Designing an antibody Fv against ribosomal protein uL29

Our target was uL29, a protein of the large ribosomal subunit, from Candidatus Gottesmanbacteria bacterium. The site spanned two helical stretches and the chain's tail, mixing charged side chains with hydrophobic ones.

The target sequence: MKPKEKQSLHSMSEAELIKHISDLEAEVTKGMLDRTTKQVKNTRLFWARRQHIAVAKTVLRERALI

The starting Fv: VH: QVQLVQSGAEVKKPGSSVKVSCKASGGSIRYLIVSWVRQAPGQGLEWMGWIFSIFGLTNYAQKFQGRVIITADESSNTAYMELNSLKSEDTAVYYCAKRKIVKDPSEGGSNYKALDIWGQGTMVTVSS VL: DIVLTQTPLSLPVSLGDQASISCRSSQSLLSSKGYNLLHWYLQKPGQSPKLLIYKASNRASGVPDRFSGSGSGTDFTLKISRVEAEDLGVYFCSQTLERQMTTFGAGTKLELK

Predicted complex (target, then binder):
Amino acid sequence: MKPKEKQSLHSMSEAELIKHISDLEAEVTKGMLDRTTKQVKNTRLFWARRQHIAVAKTVLRERALI
Amino acid sequence: QVQLVQSGAEVKKPGSSVKVSCKASGGSIRYLIVSWVRQAPGQGLEWMGWIFSIFGLTNYAQKFQGRVIITADESSNTAYMELNSLKSEDTAVYYCAKRKIVKDPSEGGSNYKALDIWGQGTMVTVSS
Amino acid sequence: DIVLTQTPLSLPVSLGDQASISCRSSQSLLSSKGYNLLHWYLQKPGQSPKLLIYKASNRASGVPDRFSGSGSGTDFTLKISRVEAEDLGVYFCSQTLERQMTTFGAGTKLELK
């Protein structure tokens, strides 16, 4: 995940961060249902989206519990 | 804006259980920390616990550990608080409330964990 | 365990009076990041509590500037510069210092003389 993208997560409001995570989770769910092809671009993009979700959820967890 | 709407009043006998619902609208319960707070008649507020559904986390006040079960159903967008082995001392208004999750834009950043949105309350009366 | 002690428990006032409510904590509420994790709620008659002040001195959205919070560490004060009828109800202080727990004071009832 690019440093500017990480910084953007930390600047989001509560509502913006929740919407962002919700959108990402929906994209991954759709990608899992659509995925039967072995194209390298699609595999890299899917993995990158999962990484973005993990980072965004970490930000949410830290705000909420720390 | 998130809103929390609770189930209706209940009358229960000692030794029974109650399950109060808290339905969210204007946002998904998956991403909220929902806390439960009760208020006995003429008394103050007493925190019972919370649930953070996205991470599968719960936390219970020591006083209620073993008697309270807090759950969430993401498909119905509803949190639940179940209190078992009811006694007359459990007669109270039960509230659900959302913890505020904020980035503090000032130096140092801080999550202060205050409860910013409250349900309307559910009166539970335990009488012999 | 952190205990919050509010005084007075009942505060009779006339409209237009200045009111002052105290909350004392058994332990310092100053976090490692330098914030006092003490909050104030108002519960008007027949209503749910509403957040009034967070982090000791910050007014929640829509809260009039006649409400002010102050204090640090163990001693905190909520002041109302000119009490209006809509300010009547029970005021609770609350702490959220570093545990995943919440504690409330016993409440202070602001009521007409």

Numbering runs sequentially along each chain, without an antibody scheme. Binder residues carry VH or VL, and unmarked residues are the target's. Every structure, and every verdict on whether binding rose, fell or held, was computed rather than measured.

At the start, CDR-H1 met the helix bearing Ile18 and Glu25, CDR-H2 covered Lys57 through Leu65, CDR-H3 reached Glu14 and Arg63, and CDR-L3 touched Leu65.

1. VH tyrosine 31 to arginine, with VL glutamine 100 to isoleucine, greatly weakened predicted binding. The tyrosine had lain against Ile18, Ile21 and Ser22 and hydrogen-bonded to Glu25, while the glutamine had bonded to Leu65's backbone. The variant could not be placed reliably, leaving no new contacts to interpret.

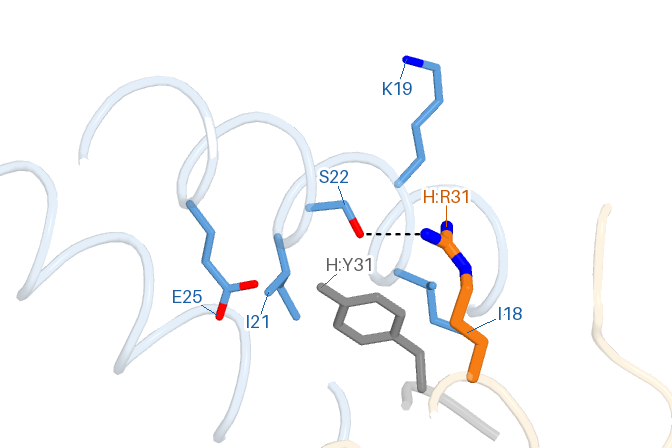
VH tyrosine 31 (gray) to arginine (orange), with the target's Ile18, Ser22 and Glu25 in blue. Throughout, dashed lines are the polar contacts of just the one model drawn; the text follows the consensus of the predictions, so the two can differ.

2. VH tyrosine 31 to aspartate, with VH valine 102 to arginine, made for a far worse predicted binder than the start. The arginine formed a salt bridge with Glu14, but the aspartate held none of the tyrosine's contacts. The pose shifted, and VL Gln100 left Leu65.

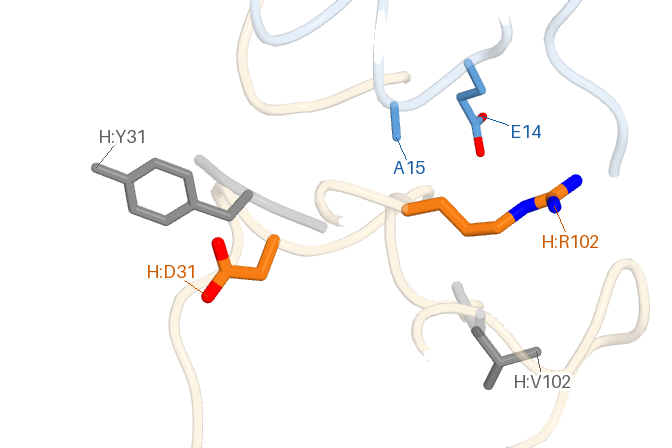
VH valine 102 to arginine and tyrosine 31 to aspartate, with Glu14 and Ala15, the old binder overlaid on the new pose.

3. VH isoleucine 54 to aspartate, versus the start, left the predicted advantage with the start. Packing against Lys57 became a salt bridge, but the binder moved, losing contacts at Ser22 and Leu65. Pairing charges apparently did not repay that disturbance.

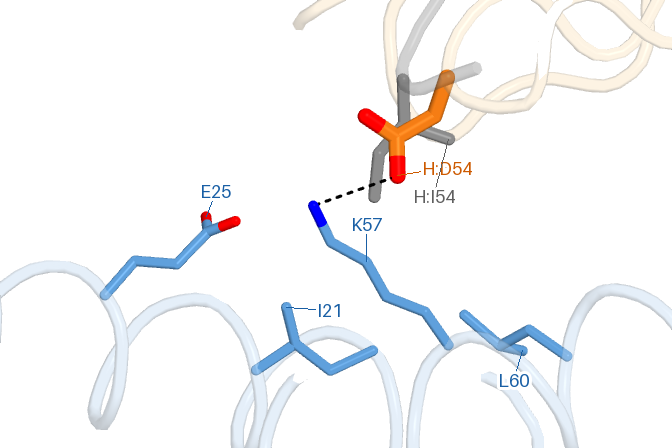
VH isoleucine 54 to aspartate, with Ile21, Glu25 and Lys57.

4. The VH valine 102 to proline variant was a keeper, predicted to bind better. Valine had only grazed Glu14; proline packed against it and made a backbone hydrogen bond with Ala15. Proline restricts the backbone, so it may have steadied the loop. This became the best design so far.

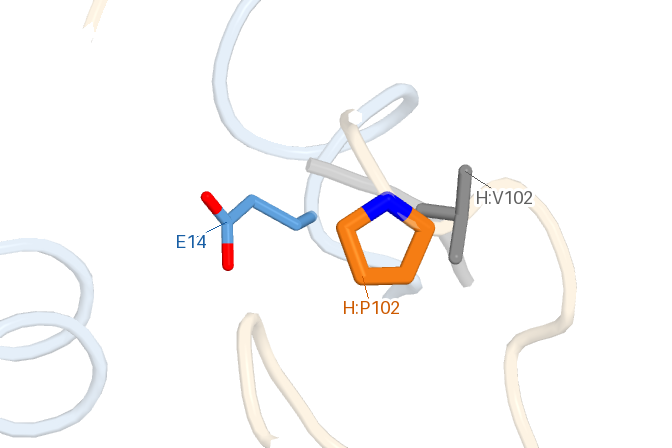
VH valine 102 to proline, with Glu14, the old binder overlaid on the new pose.

5. With VH arginine 30 to asparagine, the binder was expected to hold less tightly than the best design so far. Arginine had formed a salt bridge with Glu25, whereas the shorter, neutral asparagine found no lasting partner. That bridge seemingly outweighed any repulsion from nearby Lys57.

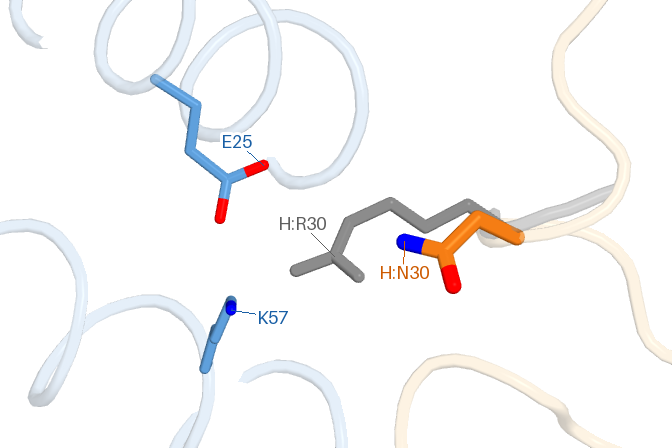
VH arginine 30 to asparagine, with Glu25 and Lys57.

6. VH isoleucine 54 to leucine plus VH glycine 108 to serine, set against the best design so far, gave a stronger predicted binder. Leucine kept the packing on Lys57, added a backbone hydrogen bond to it, and reached Ile21. Serine bonded to Glu14 and Arg63, where glycine had made no stable contact. Either mutation could explain the gain, and both were carried forward with the proline.

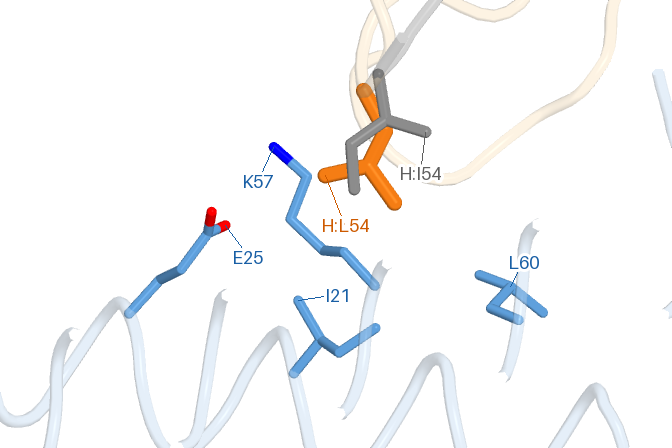
VH isoleucine 54 to leucine, with Ile21 and Lys57.

7. VH proline 102 to arginine weakened predicted binding relative to the round 6 design. Arginine kept contact with Glu14 and Ala15 and added a salt bridge to Glu14, but VH Trp50 and VH Leu57 lost Ile66. Loop shape perhaps mattered more than charge.

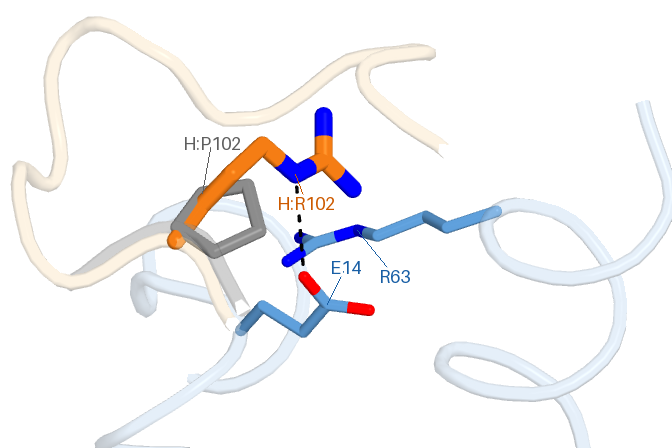
VH proline 102 to arginine, with Glu14 and Arg63.

8. VH phenylalanine 52 to leucine made for a worse binder in the prediction. The ring had rested on Ile66, which leucine scarcely reached, and VH Leu54 lost its hydrogen bond to Lys57. Hydrophobic character alone seemed insufficient without the ring's size.

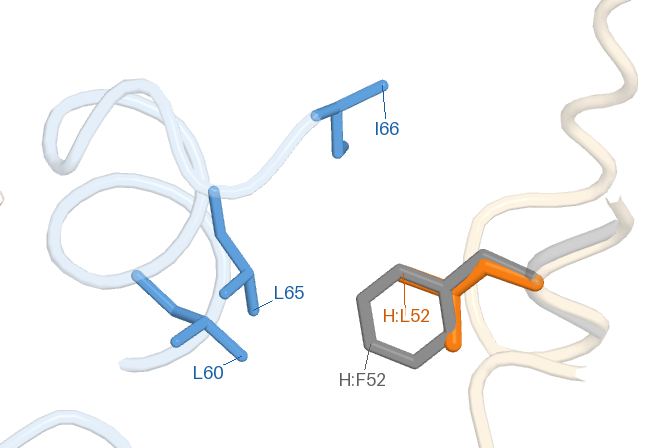
VH phenylalanine 52 to leucine, with Leu60, Leu65 and Ile66.

9. VH tyrosine 31 to arginine plus VH glycine 109 to serine left a large predicted advantage with the best design so far. Arginine traded the tyrosine's bond to Glu25 for a salt bridge with Asp23, and serine lost the glycine's backbone bond to Glu14. Their effects could not be separated.

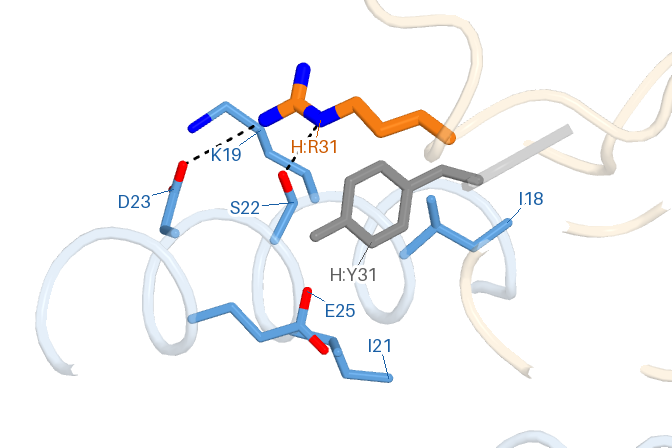
VH tyrosine 31 to arginine, with Ser22, Asp23 and Glu25.

10. The VH phenylalanine 55 to alanine variant was dropped, predicted to bind far worse. The ring had packed against Lys57, Leu60, Arg61 and Ile66. Alanine offered only a backbone hydrogen bond to Arg61, and the pose shifted, suggesting that the ring had served as an anchor.

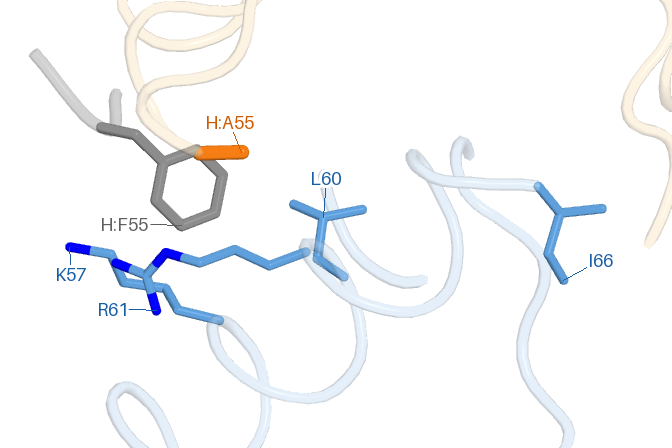
VH phenylalanine 55 to alanine, with Lys57, Leu60, Arg61 and Ile66.

11. With VH proline 102 to glutamate, the binder was expected to bind less tightly. Backbone bonding to Ala15 survived, but a negative charge now sat beside Glu14. Repulsion may have contributed, although arginine had also fallen short, pointing to the loss of proline's constraint.

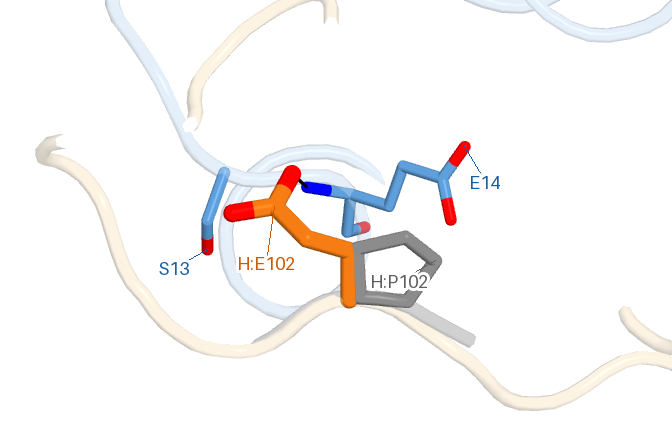
VH proline 102 to glutamate, with Ser13 and Glu14.

12. VH tyrosine 31 to threonine plus VH isoleucine 33 to tyrosine, set against the best design so far, gave a much weaker predicted binder. Threonine retained only Ile18. Where isoleucine had brushed Leu65, the new tyrosine bonded to Glu14 and packed on Ala64, apparently too little to offset losses at Glu25, Lys57 and Ile66.

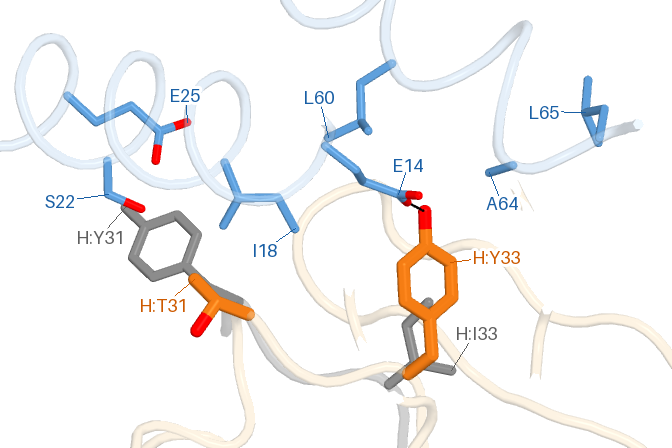
VH tyrosine 31 to threonine and isoleucine 33 to tyrosine, with Glu14, Ile18, Glu25 and Ala64.

13. VH phenylalanine 52 to lysine, with VH glycine 109 to glutamine, sharply weakened predicted binding. Lysine gave up the packing on Ile66, and glutamine lost the backbone bond to Glu14. A charge may have suited the hydrophobic tail poorly, though either mutation could have been responsible.

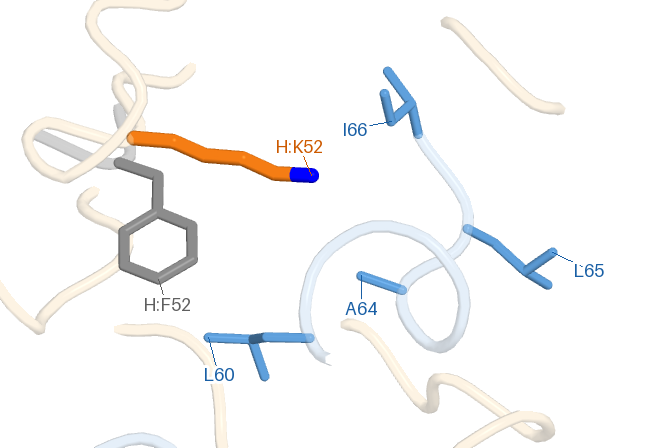
VH phenylalanine 52 to lysine, with Ala64, Leu65 and Ile66.

14. VH serine 108 back to glycine, with VH asparagine 111 to serine, made for a worse modelled binder. The first removed hydrogen bonds to Glu14 and Arg63; the second removed both packing and a hydrogen bond at Ala64. Neither smaller residue stayed in contact with the target.

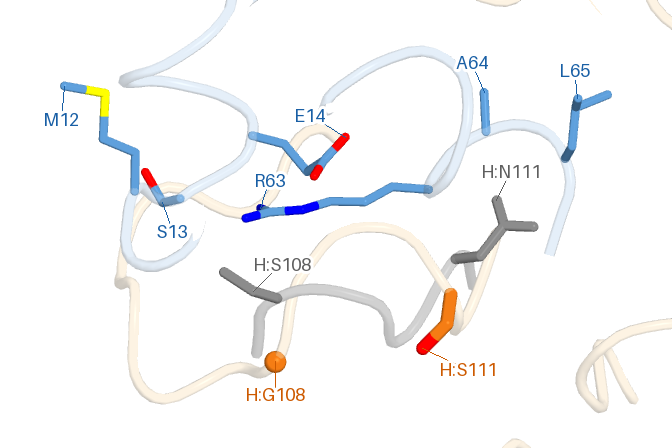
VH serine 108 to glycine and asparagine 111 to serine, with Glu14, Arg63 and Ala64.

15. VH asparagine 111 to leucine, versus the best design so far, was roughly a tie in predicted binding. Leucine lost the hydrogen bond to Ala64's backbone but still packed there, suggesting that the bond was dispensable if the space stayed filled. The asparagine was retained.

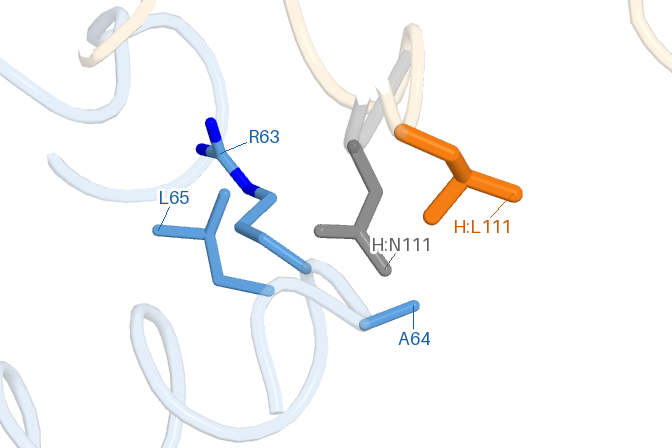
VH asparagine 111 to leucine, with Arg63, Ala64 and Leu65.

16. The variant combining VH tyrosine 31 to serine and VH arginine 99 to methionine was set aside, computed to bind worse. Serine only skimmed Ile18 and Ser22 and missed Glu25, while methionine could not replace arginine's hydrogen bond to Leu65's backbone. Both losses may have counted.

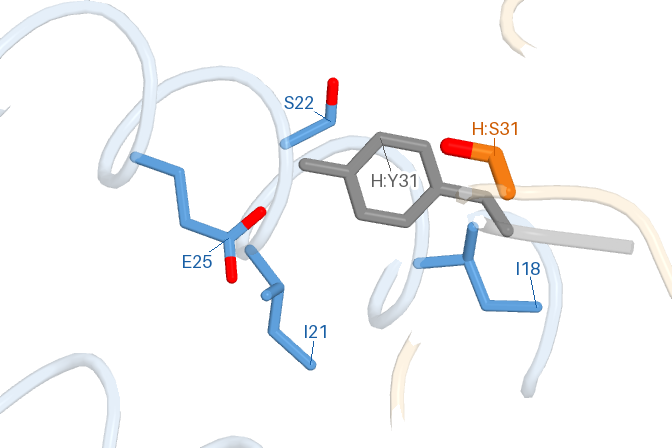
VH tyrosine 31 to serine, with Ile18, Ser22 and Glu25.

17. With VH tyrosine 31 to aspartate alone, the binder was expected to hold the target less firmly. Aspartate touched Ile18 and bonded to Ser22 but lost Glu25, and VH Leu54 stopped packing on Lys57. Tyrosine's value probably lay in combining broad packing with a hydroxyl that reached Glu25.

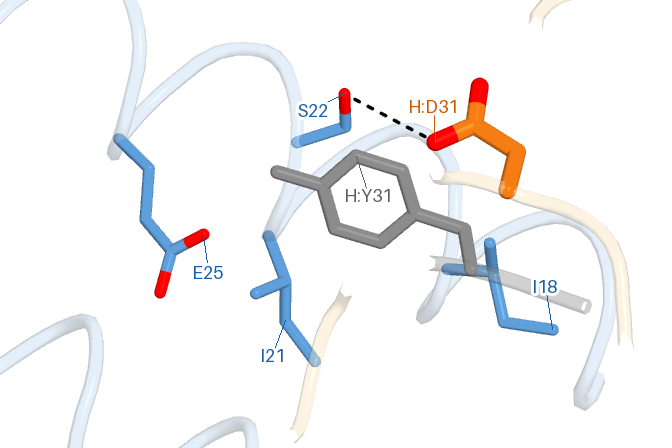
VH tyrosine 31 to aspartate, with Ile18, Ser22 and Glu25.

The best design overall came from round 6, carrying VH isoleucine 54 to leucine, VH valine 102 to proline and VH glycine 108 to serine. It was predicted to bind far better than the start, with moderate confidence in the modelled interface.

Its sequence: VH: QVQLVQSGAEVKKPGSSVKVSCKASGGSIRYLIVSWVRQAPGQGLEWMGWIFSLFGLTNYAQKFQGRVIITADESSNTAYMELNSLKSEDTAVYYCAKRKIPKDPSESGSNYKALDIWGQGTMVTVSS VL: DIVLTQTPLSLPVSLGDQASISCRSSQSLLSSKGYNLLHWYLQKPGQSPKLLIYKASNRASGVPDRFSGSGSGTDFTLKISRVEAEDLGVYFCSQTLERQMTTFGAGTKLELK

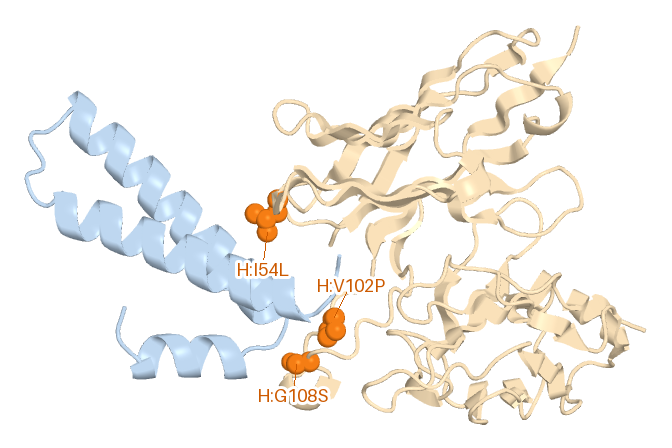
The final complex, with the target pale blue, the binder pale orange and the mutated side chains as orange spheres.

So what did this target want? The predictions favored aromatic packing: VH Tyr31 along Ile18, Ser22 and Glu25, VH Phe55 between the other helix and the tail, and VH Phe52 on Ile66. Around those rings, they favored a positive VH Arg30 facing Glu25, a hydrophobic side chain at VH position 54, and a rigid VH Pro102 against Glu14 and Ala15. Small residues bonding to Glu14, VH Ser108 and VH Gly109, also looked useful, though neither was changed alone. VH position 111 accepted either asparagine or leucine against Ala64.

The predictions argued against shrinking the rings, replacing the proline, or trading close packing for charge. New salt bridges appeared repeatedly in designs expected to bind worse.